Biochemist: The target is a DUF1508 domain-containing protein from Actinomadura.

Target sequence: MRFQRYRTSDGQISWRFLTANHRLVALSPQGFPDEEHAAAAIRVVQLNAASASMDFSSDRGGMWTWAMRLEQVVVAISAHPYGRRREADSAAGRFRLQAAEARLDPWVAGRGEQRPRRRPVVLDC

Starting binder: SEEEREEEIEEVVEELEERLRKYYPNAKVFSIKLGGNIFIIIELELKNGEPIVIQYDGDKALENVDEVIDEVLKRAQ

Computed backbone of the complex, before any changes:
């Protein structure tokens, strides 16, 4: 499990959380002006993962998403929806446990989001 | 204004980094805006090489820079 920073098409830097097999688990809820600010945002997630709130939302199609919230601020969101609430719950629990100790990959200029990847707000949450 | 607040926080960041580097030469201090809130993130490398990361609310750090330094140094023992 690891964090990666990448440049979005608007020129900002976002982060993603990946399994060893490159599967997306979580995304930043916003972009950042540079790679160092994105790293600082990752540190906020790491420091607060154990105690942060988890919010679960469903859409009309019965798909579930999770969001990690530090008081009034969403700091991480699920990268994709889940078909069952307990799957979203399990994924959020795994993220909480793994985020605190996950490595941050070195910044690589030119690393971008995959097309046609949607913005983080496209998730049904 | 929010610009004045952000400038004041940047001054705190610079002061924290300068003062902490007297004890931990690799200390880095950042401010980060998340959802309208500003946090200060302090990264240190302990004498044994172990990294530690400490977070403060930006507004609280503005009020009590000396207290932030004291707490950081205690945690880094």
């Amino acid at each position: 499990m690891r964090f990666q920073r990448y440049r979005t098409s608007d020129g900002q830097i976002s982060w993603r959380f990946l399994t060893a097999n490159h599967r997306l688990v979580a995304l930043s809820p916003q972009g950042f002006p540079d790679e160092e600010h994105a790293a600082a945002a990752i540190r906020v997630v790491q420091l607060n993962a154990a105690s942060a709130s988890m919010d679960f939302s469903s859409d009309r199609g019965g798909m579930w998403t999770w969001a990690m919230r530090l008081e009034q601020v969403v700091v991480a969101i699920s990268a994709h929806p889940y078909g069952r609430r307990r799957e979203a719950d399990s994924a959020a629990g795994r993220f909480r446990l793994q985020a605190a100790e996950a490595r941050l990959d070195p910044w690589v200029a030119g690393r971008g989001e995959q097309r046609p990847r949607r913005r983080p707000v496209v998730l049904d949450c | 204004s929010e610009e004045e607040r952000e400038e004041e926080i940047e001054e705190v960041v610079e002061e924290l980094e300068e003062r902490l580097r007297k004890y931990y030469p690799n200390a880095k201090v950042f401010s980060i805006k998340l959802g309208g809130n500003i946090f200060i993130i302090i990264e240190l490398e302990l004498k044994n090489g172990e990294p530690i990361v400490i977070q403060y609310d930006g507004d609280k750090a503005l009020e009590n820079v000396d207290e932030v330094i004291d707490e950081v140094l205690k945690r880094a023992q």

Structural biologist: All the structures and binding outcomes here are computed rather than measured.

Biochemist: Could you check whether F30L with I41A gives the target a stronger partner than the starting design?

Structural biologist: No, a weaker one is predicted. Both mutations shrink hydrophobic side chains, on the binder's first and second strands. Neither design docks convincingly, so there are no contacts to explain the drop.

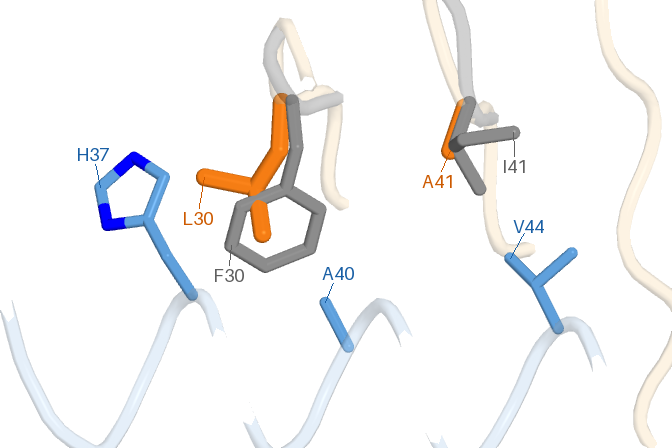
F30L and I41A near target His37, Ala40 and Val44, with the old binder overlaid on the new pose; old side chains are gray, new ones orange and target residues blue. These views use one predicted model apiece and draw its polar contacts as dashes; the discussion ignores those that don't recur across predictions.

Biochemist: Should I expect V53A with Q55H to leave binding intact, or change it?

Structural biologist: Expect a change for the worse. These third-strand mutations trim a valine and swap an amide for a ring, but the binding mode remains uncertain. The starting design stays.

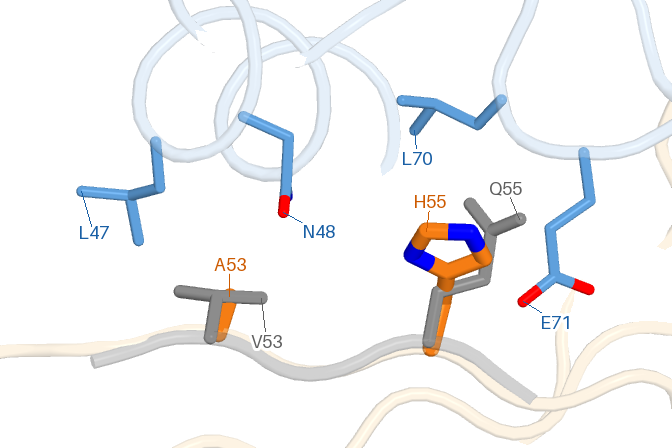
V53A and Q55H near target Leu47 and Asn48, with the old binder overlaid on the new pose.

Biochemist: How does F30V with Q55N affect recognition of the target?

Structural biologist: Predicted recognition improves, and a credible complex appears. The binder's Val30 rests against Glu36 and Ala40 on a target helix, and its Asn55 against Leu47. Shorter side chains may let the sheet approach more closely, though neither mutation can take the credit alone. This becomes the best design so far.

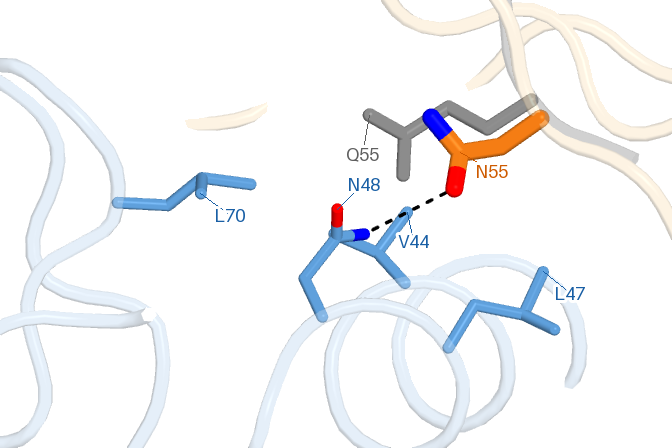
Q55N near target Val44, Leu47 and Asn48.

Biochemist: Does V30Y with N55P make a stronger partner than that?

Structural biologist: No, a far weaker one in the prediction. The binder no longer docks reliably, so both new packing sites are in doubt. Tyrosine may be too bulky beside target Ala40, and proline removes a backbone hydrogen-bond donor from a strand.

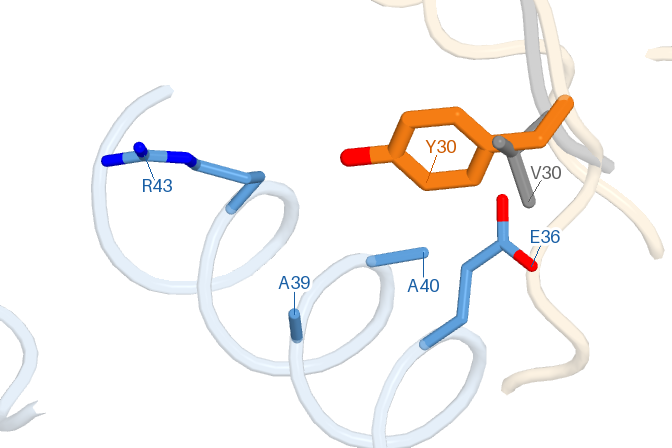
V30Y overlaid on the earlier pose, near target Glu36, Ala40 and Arg43.

Biochemist: Would I32V with I41V change binding?

Structural biologist: Yes, predicted binding is much better, and both mutations carry forward. The binder's Val32 keeps the isoleucine's contacts with target Phe32, His37, Ala40 and Ala41. Its Val41 keeps Ala40 and Arg43 but gives up Val44, while its Leu34 now reaches target Ala41. Losing one carbon at each site probably lets the sheet sit more snugly against the helix.

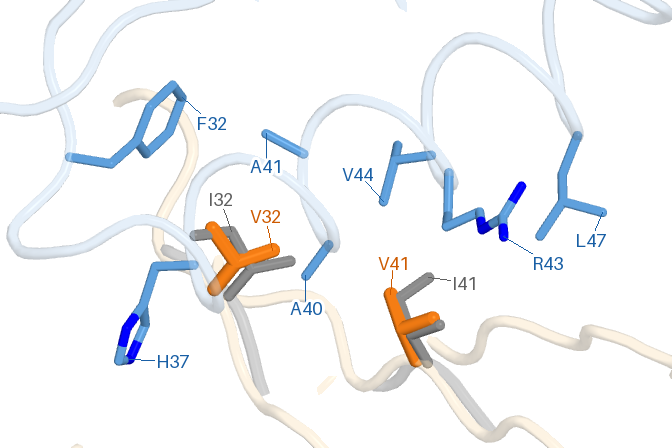
I32V and I41V near target Phe32, His37, Ala40, Ala41 and Arg43.

Biochemist: What do K33A and E63R do to recognition?

Structural biologist: It suffers in the prediction. Binder residue 33 still hydrogen-bonds to target Gln30 through the backbone, and residue 63, on the binder's second helix, makes no lasting contact either way. The contacts don't explain the loss.

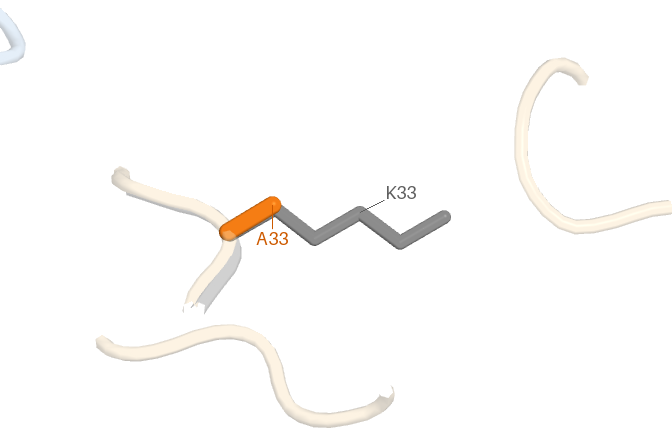
K33A, with no target residue near enough to be drawn.

Biochemist: Is S31N with V32I a stronger partner than the best design so far?

Structural biologist: No, it is predicted to be weaker. Binder residue 31 only grazes target His37, as serine or asparagine, and Ile32 meets the same residues as Val32. The extra carbon may crowd the target's alanines, but Asn31 could also contribute.

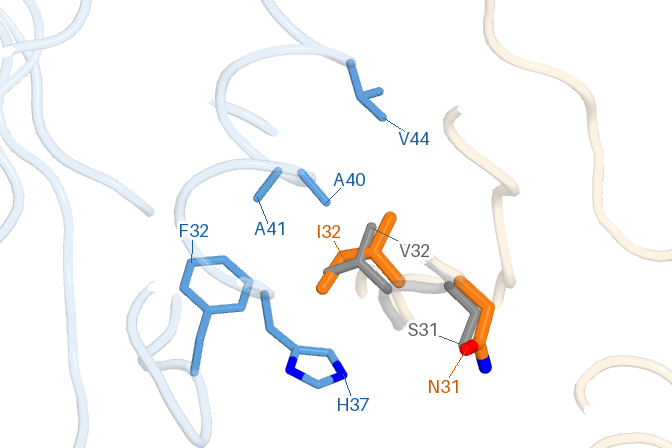
S31N and V32I near target Phe32, His37, Ala40 and Ala41.

Biochemist: Should V41Y with I54L leave binding intact?

Structural biologist: No, expect it to get much worse, with no dependable pose. The binder's Val41 lies against target Ala40 and Arg43, where a large ring may not fit. Its Ile54 only brushes Leu47, which makes the tyrosine the likelier cause.

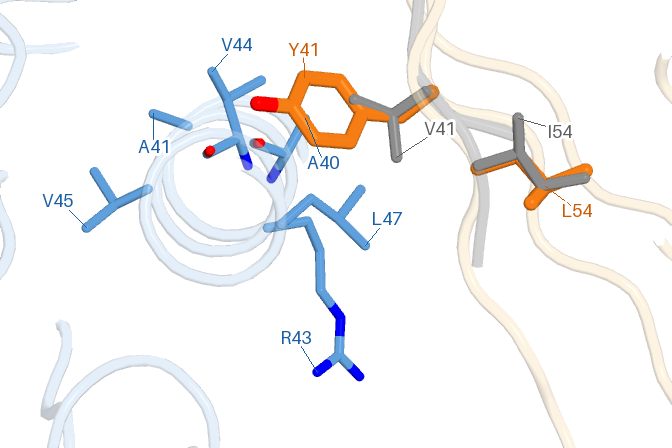
V41Y and I54L overlaid on the earlier pose, near target Ala40, Arg43 and Leu47.

Biochemist: Can you help me understand the effect of V32I with E43D?

Structural biologist: Predicted recognition suffers. The binder's Asp43 preserves the glutamate's salt bridge to target Arg43, and its Ile32 keeps the valine's neighbours. Isoleucine has now fallen short alongside two different mutations, which suggests valine fits better.

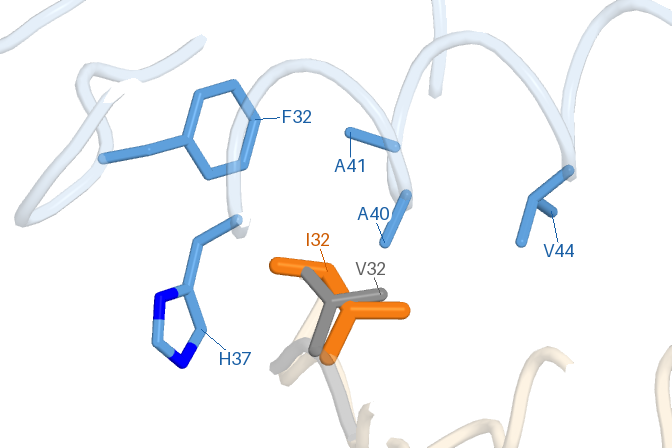
V32I near target Phe32, His37, Ala40 and Ala41.

Biochemist: Does V32A with E43D give a stronger partner?

Structural biologist: No, a far weaker one is predicted, and its placement is uncertain. The previous design also has Asp43 and still docks, so the further loss points to the binder's Ala32. A lone methyl probably cannot fill the space between target Phe32 and the helix.

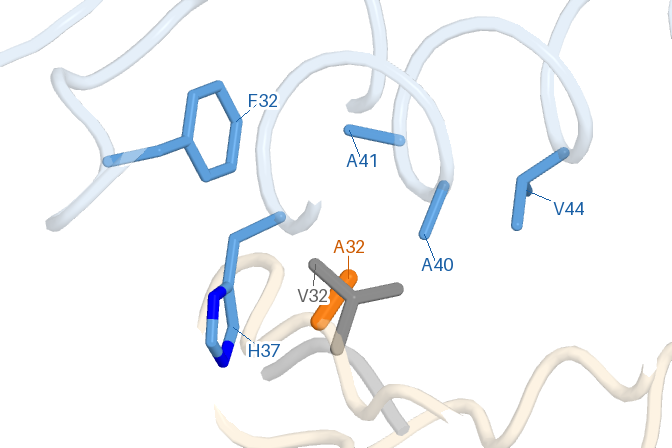
V32A near target Phe32, His37, Ala40 and Ala41.

Biochemist: Would V30R with N55H alter binding?

Structural biologist: Predicted binding worsens sharply, and no clear pose survives. Arginine might seem to suit target Glu36, but it replaces compact packing against Ala40. In the best design so far, the binder's Asn55 both touches Leu47 and hydrogen-bonds to Asn48, a geometry histidine may not reproduce.

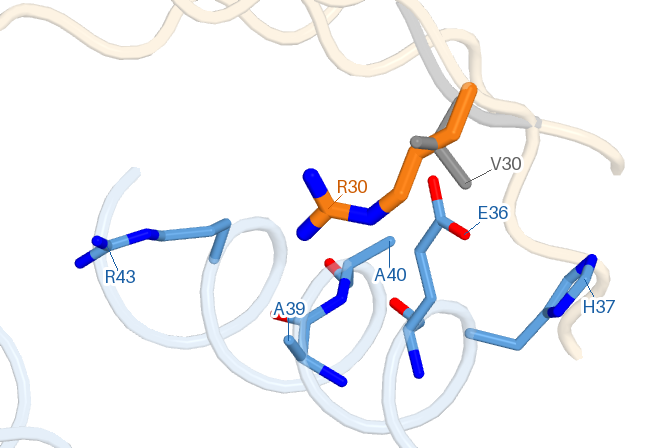
V30R overlaid on the earlier pose, near target Glu36, Ala40 and Arg43.

Biochemist: How does recognition respond to L34Y with F39L?

Structural biologist: It suffers badly in the prediction, leaving no trustworthy complex. The binder's Leu34 sits among target Phe32, Ala41 and Val44, and its Phe39 covers Val44 and Leu70. Enlarging one while shrinking the other probably spoils their fit on this hydrophobic patch.

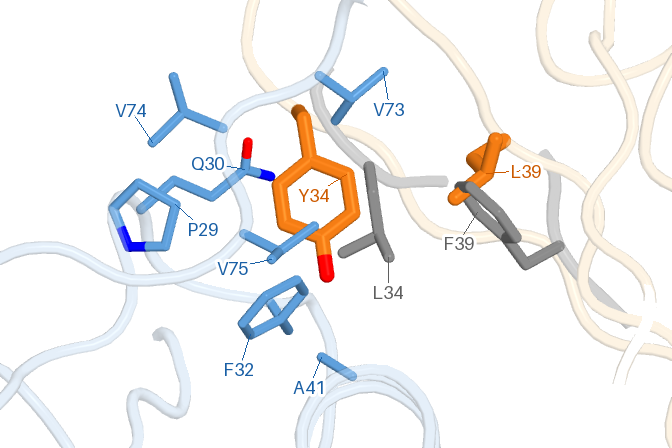
L34Y and F39L near target Phe32, Ala41 and Val73.

Biochemist: Could V32T with V41Y make a stronger partner?

Structural biologist: No, the prediction is far weaker, without a settled pose. Threonine has valine's shape but brings a hydroxyl to the largely nonpolar site by target Phe32. The binder's Tyr41 has already accompanied one large loss, so I can't isolate the threonine's cost.

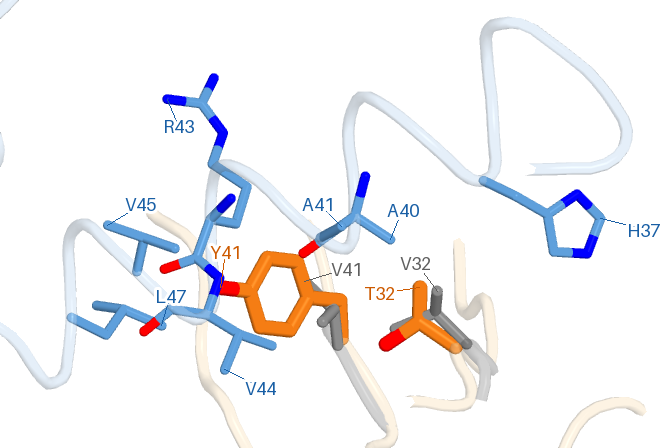
V32T and V41Y overlaid on the earlier pose, near target His37, Ala40 and Arg43.

Biochemist: Should I expect N37S with E43T to preserve binding?

Structural biologist: No, expect a large decline, although the binder still docks. Its Ser37 hardly reaches target Val73, which the asparagine lies against, and its Thr43 loses the salt bridge to Arg43. Binder Val32 also leaves target His37, and a new backbone hydrogen bond between Ser31 and that histidine apparently fails to compensate.

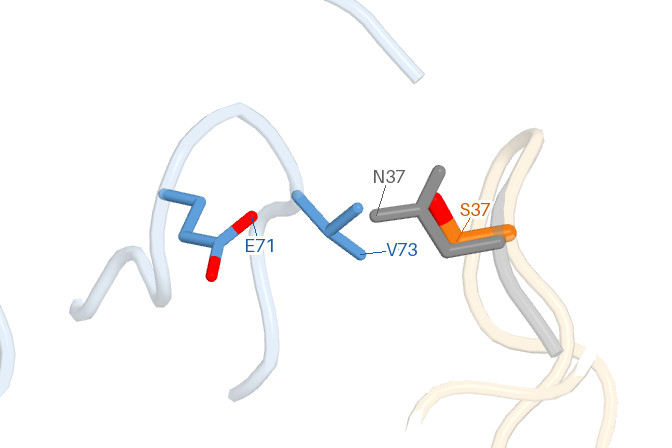
N37S near target Glu71 and Val73.

Biochemist: What is the effect of L16I with I52L on recognition?

Structural biologist: Predicted recognition improves, making this the best design so far. Neither binder position, on the first helix and third strand, touches the target consistently before or after. The swaps may adjust the binder's own packing, but the contacts offer no explanation.

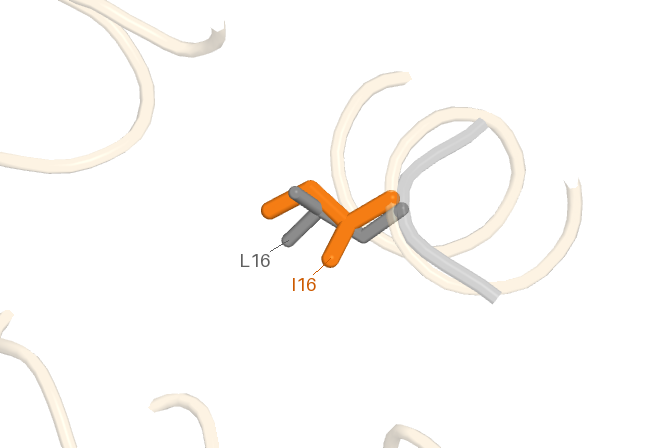
L16I, with no target residue near enough to be drawn.

Biochemist: Does L34N with E43Q give a stronger partner than this new design?

Structural biologist: No, a much weaker one is predicted, and docking becomes unreliable. Asparagine puts a polar amide where the binder's Leu34 meets target Phe32, Ala41 and Val44. Glutamine removes the charge that pairs with target Arg43. Either could matter.

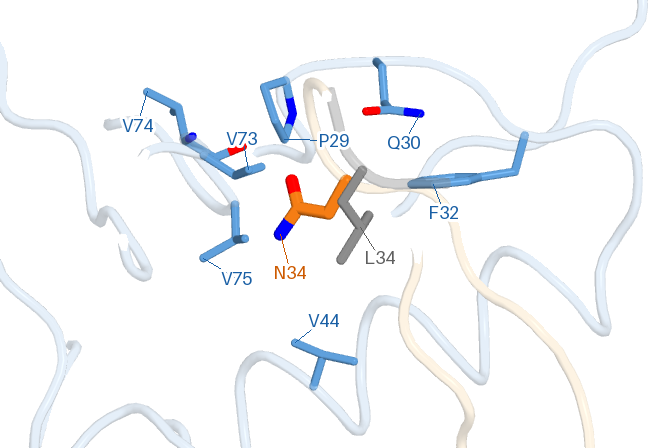
L34N overlaid on the earlier pose, near target Phe32, Val44 and Val73.

Biochemist: Would L34E with N55E leave binding as it is?

Structural biologist: No, predicted binding is far worse, again without a convincing pose. Burying a carboxylate on the hydrophobic patch is probably costly. The binder's longer, charged Glu55 may also be unable to match asparagine's contacts with target Leu47 and Asn48.

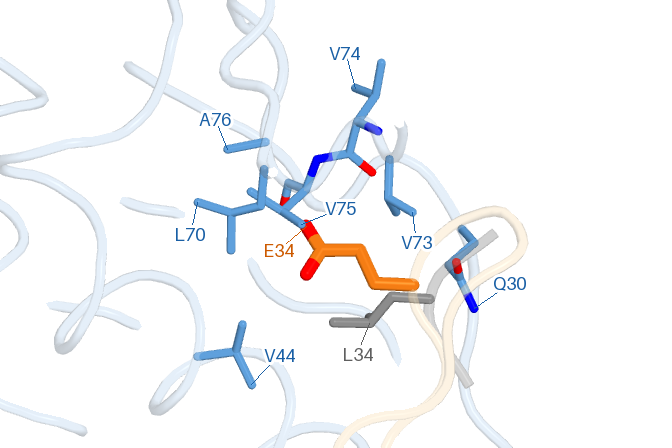
L34E overlaid on the earlier pose, near target Val44, Val73 and Val75.

Biochemist: How do K33R and L34Q affect recognition?

Structural biologist: It drops steeply in the prediction. The binder's Arg33 keeps the backbone hydrogen bond to target Gln30, but its Gln34 touches only Ala41, losing Phe32 and Val44. That lost hydrophobic packing is the likelier cause, and it agrees with the other replacements of Leu34.

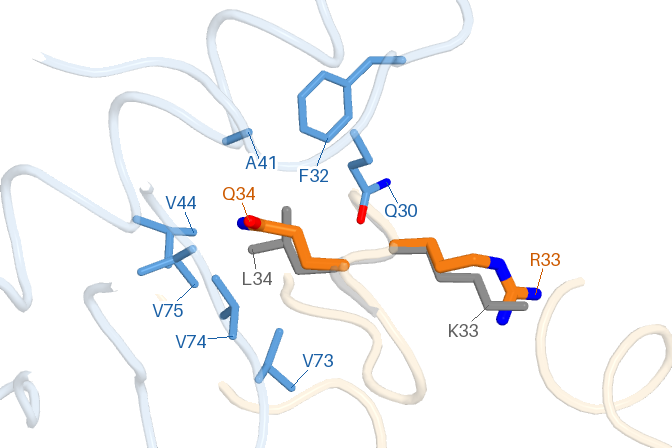
K33R and L34Q near target Gln30, Phe32, Ala41 and Val44.

Biochemist: Could you check whether E43R with D57L makes a stronger partner?

Structural biologist: No, a roughly equivalent one is predicted, so it isn't kept. The binder's Arg43 puts a like charge beside target Arg43 in place of the salt bridge. Meanwhile its Leu57 reaches target Glu71, where the aspartate has no stable contact. Binder Phe39 also meets Glu71, and Asn37 hydrogen-bonds to that residue's backbone. These gains may offset the repulsion, or the salt bridge may matter less than it seems.

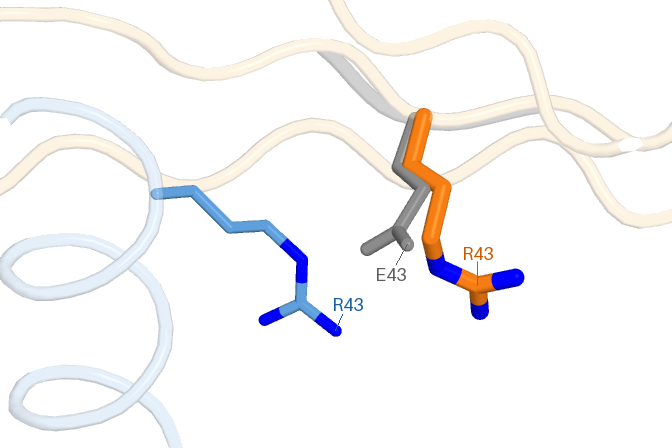
E43R beside target Arg43.

Biochemist: Which design is best overall?

Structural biologist: The one carrying L16I, F30V, I32V, I41V, I52L and Q55N. It has a confidently modelled interface and is predicted to bind far better than the start.

Its sequence: SEEEREEEIEEVVEEIEERLRKYYPNAKVVSVKLGGNIFIVIELELKNGEPLVINYDGDKALENVDEVIDEVLKRAQ

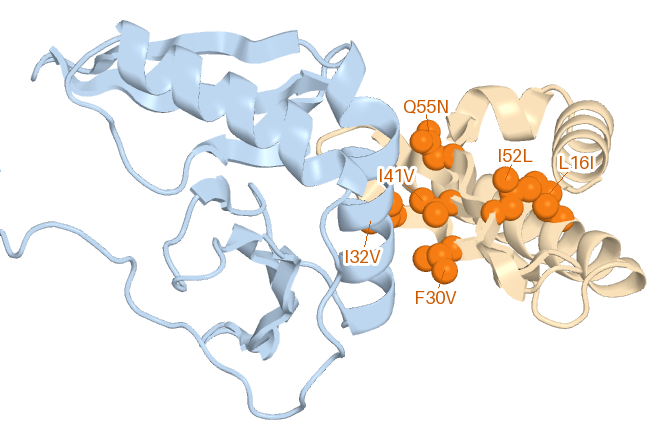
The final complex, with the target pale blue, the binder pale orange and side chains that differ from the start as orange spheres.

Biochemist: So what does this target want from a binder?

Structural biologist: The predictions favor a sheet of compact hydrophobic side chains laid against the target helix running from Glu36 to Asn48. Valines at binder positions 30, 32 and 41 surround target Ala40, with size looking especially important at 32, where isoleucine and alanine both fare worse. Binder Leu34 covers target Phe32, Ala41 and Val44, with Phe39 also on Val44, and Val53 on Arg43 and Leu47.

Around that centre, the favored binder has a short amide, Asn55, against target Leu47 and Asn48, and Asn37 against Val73. The backbone at binder positions 33 and 35 hydrogen-bonds to target Gln30. Binder Lys28 and Glu43 form salt bridges with target Glu36 and Arg43, though the first is never varied and the second may be replaceable.

Since the mutations come in pairs, these preferences are inferences. The predictions argue against bulky residues at binder positions 30 and 41, polar or aromatic replacements for Leu34, and proline, histidine or glutamate at 55.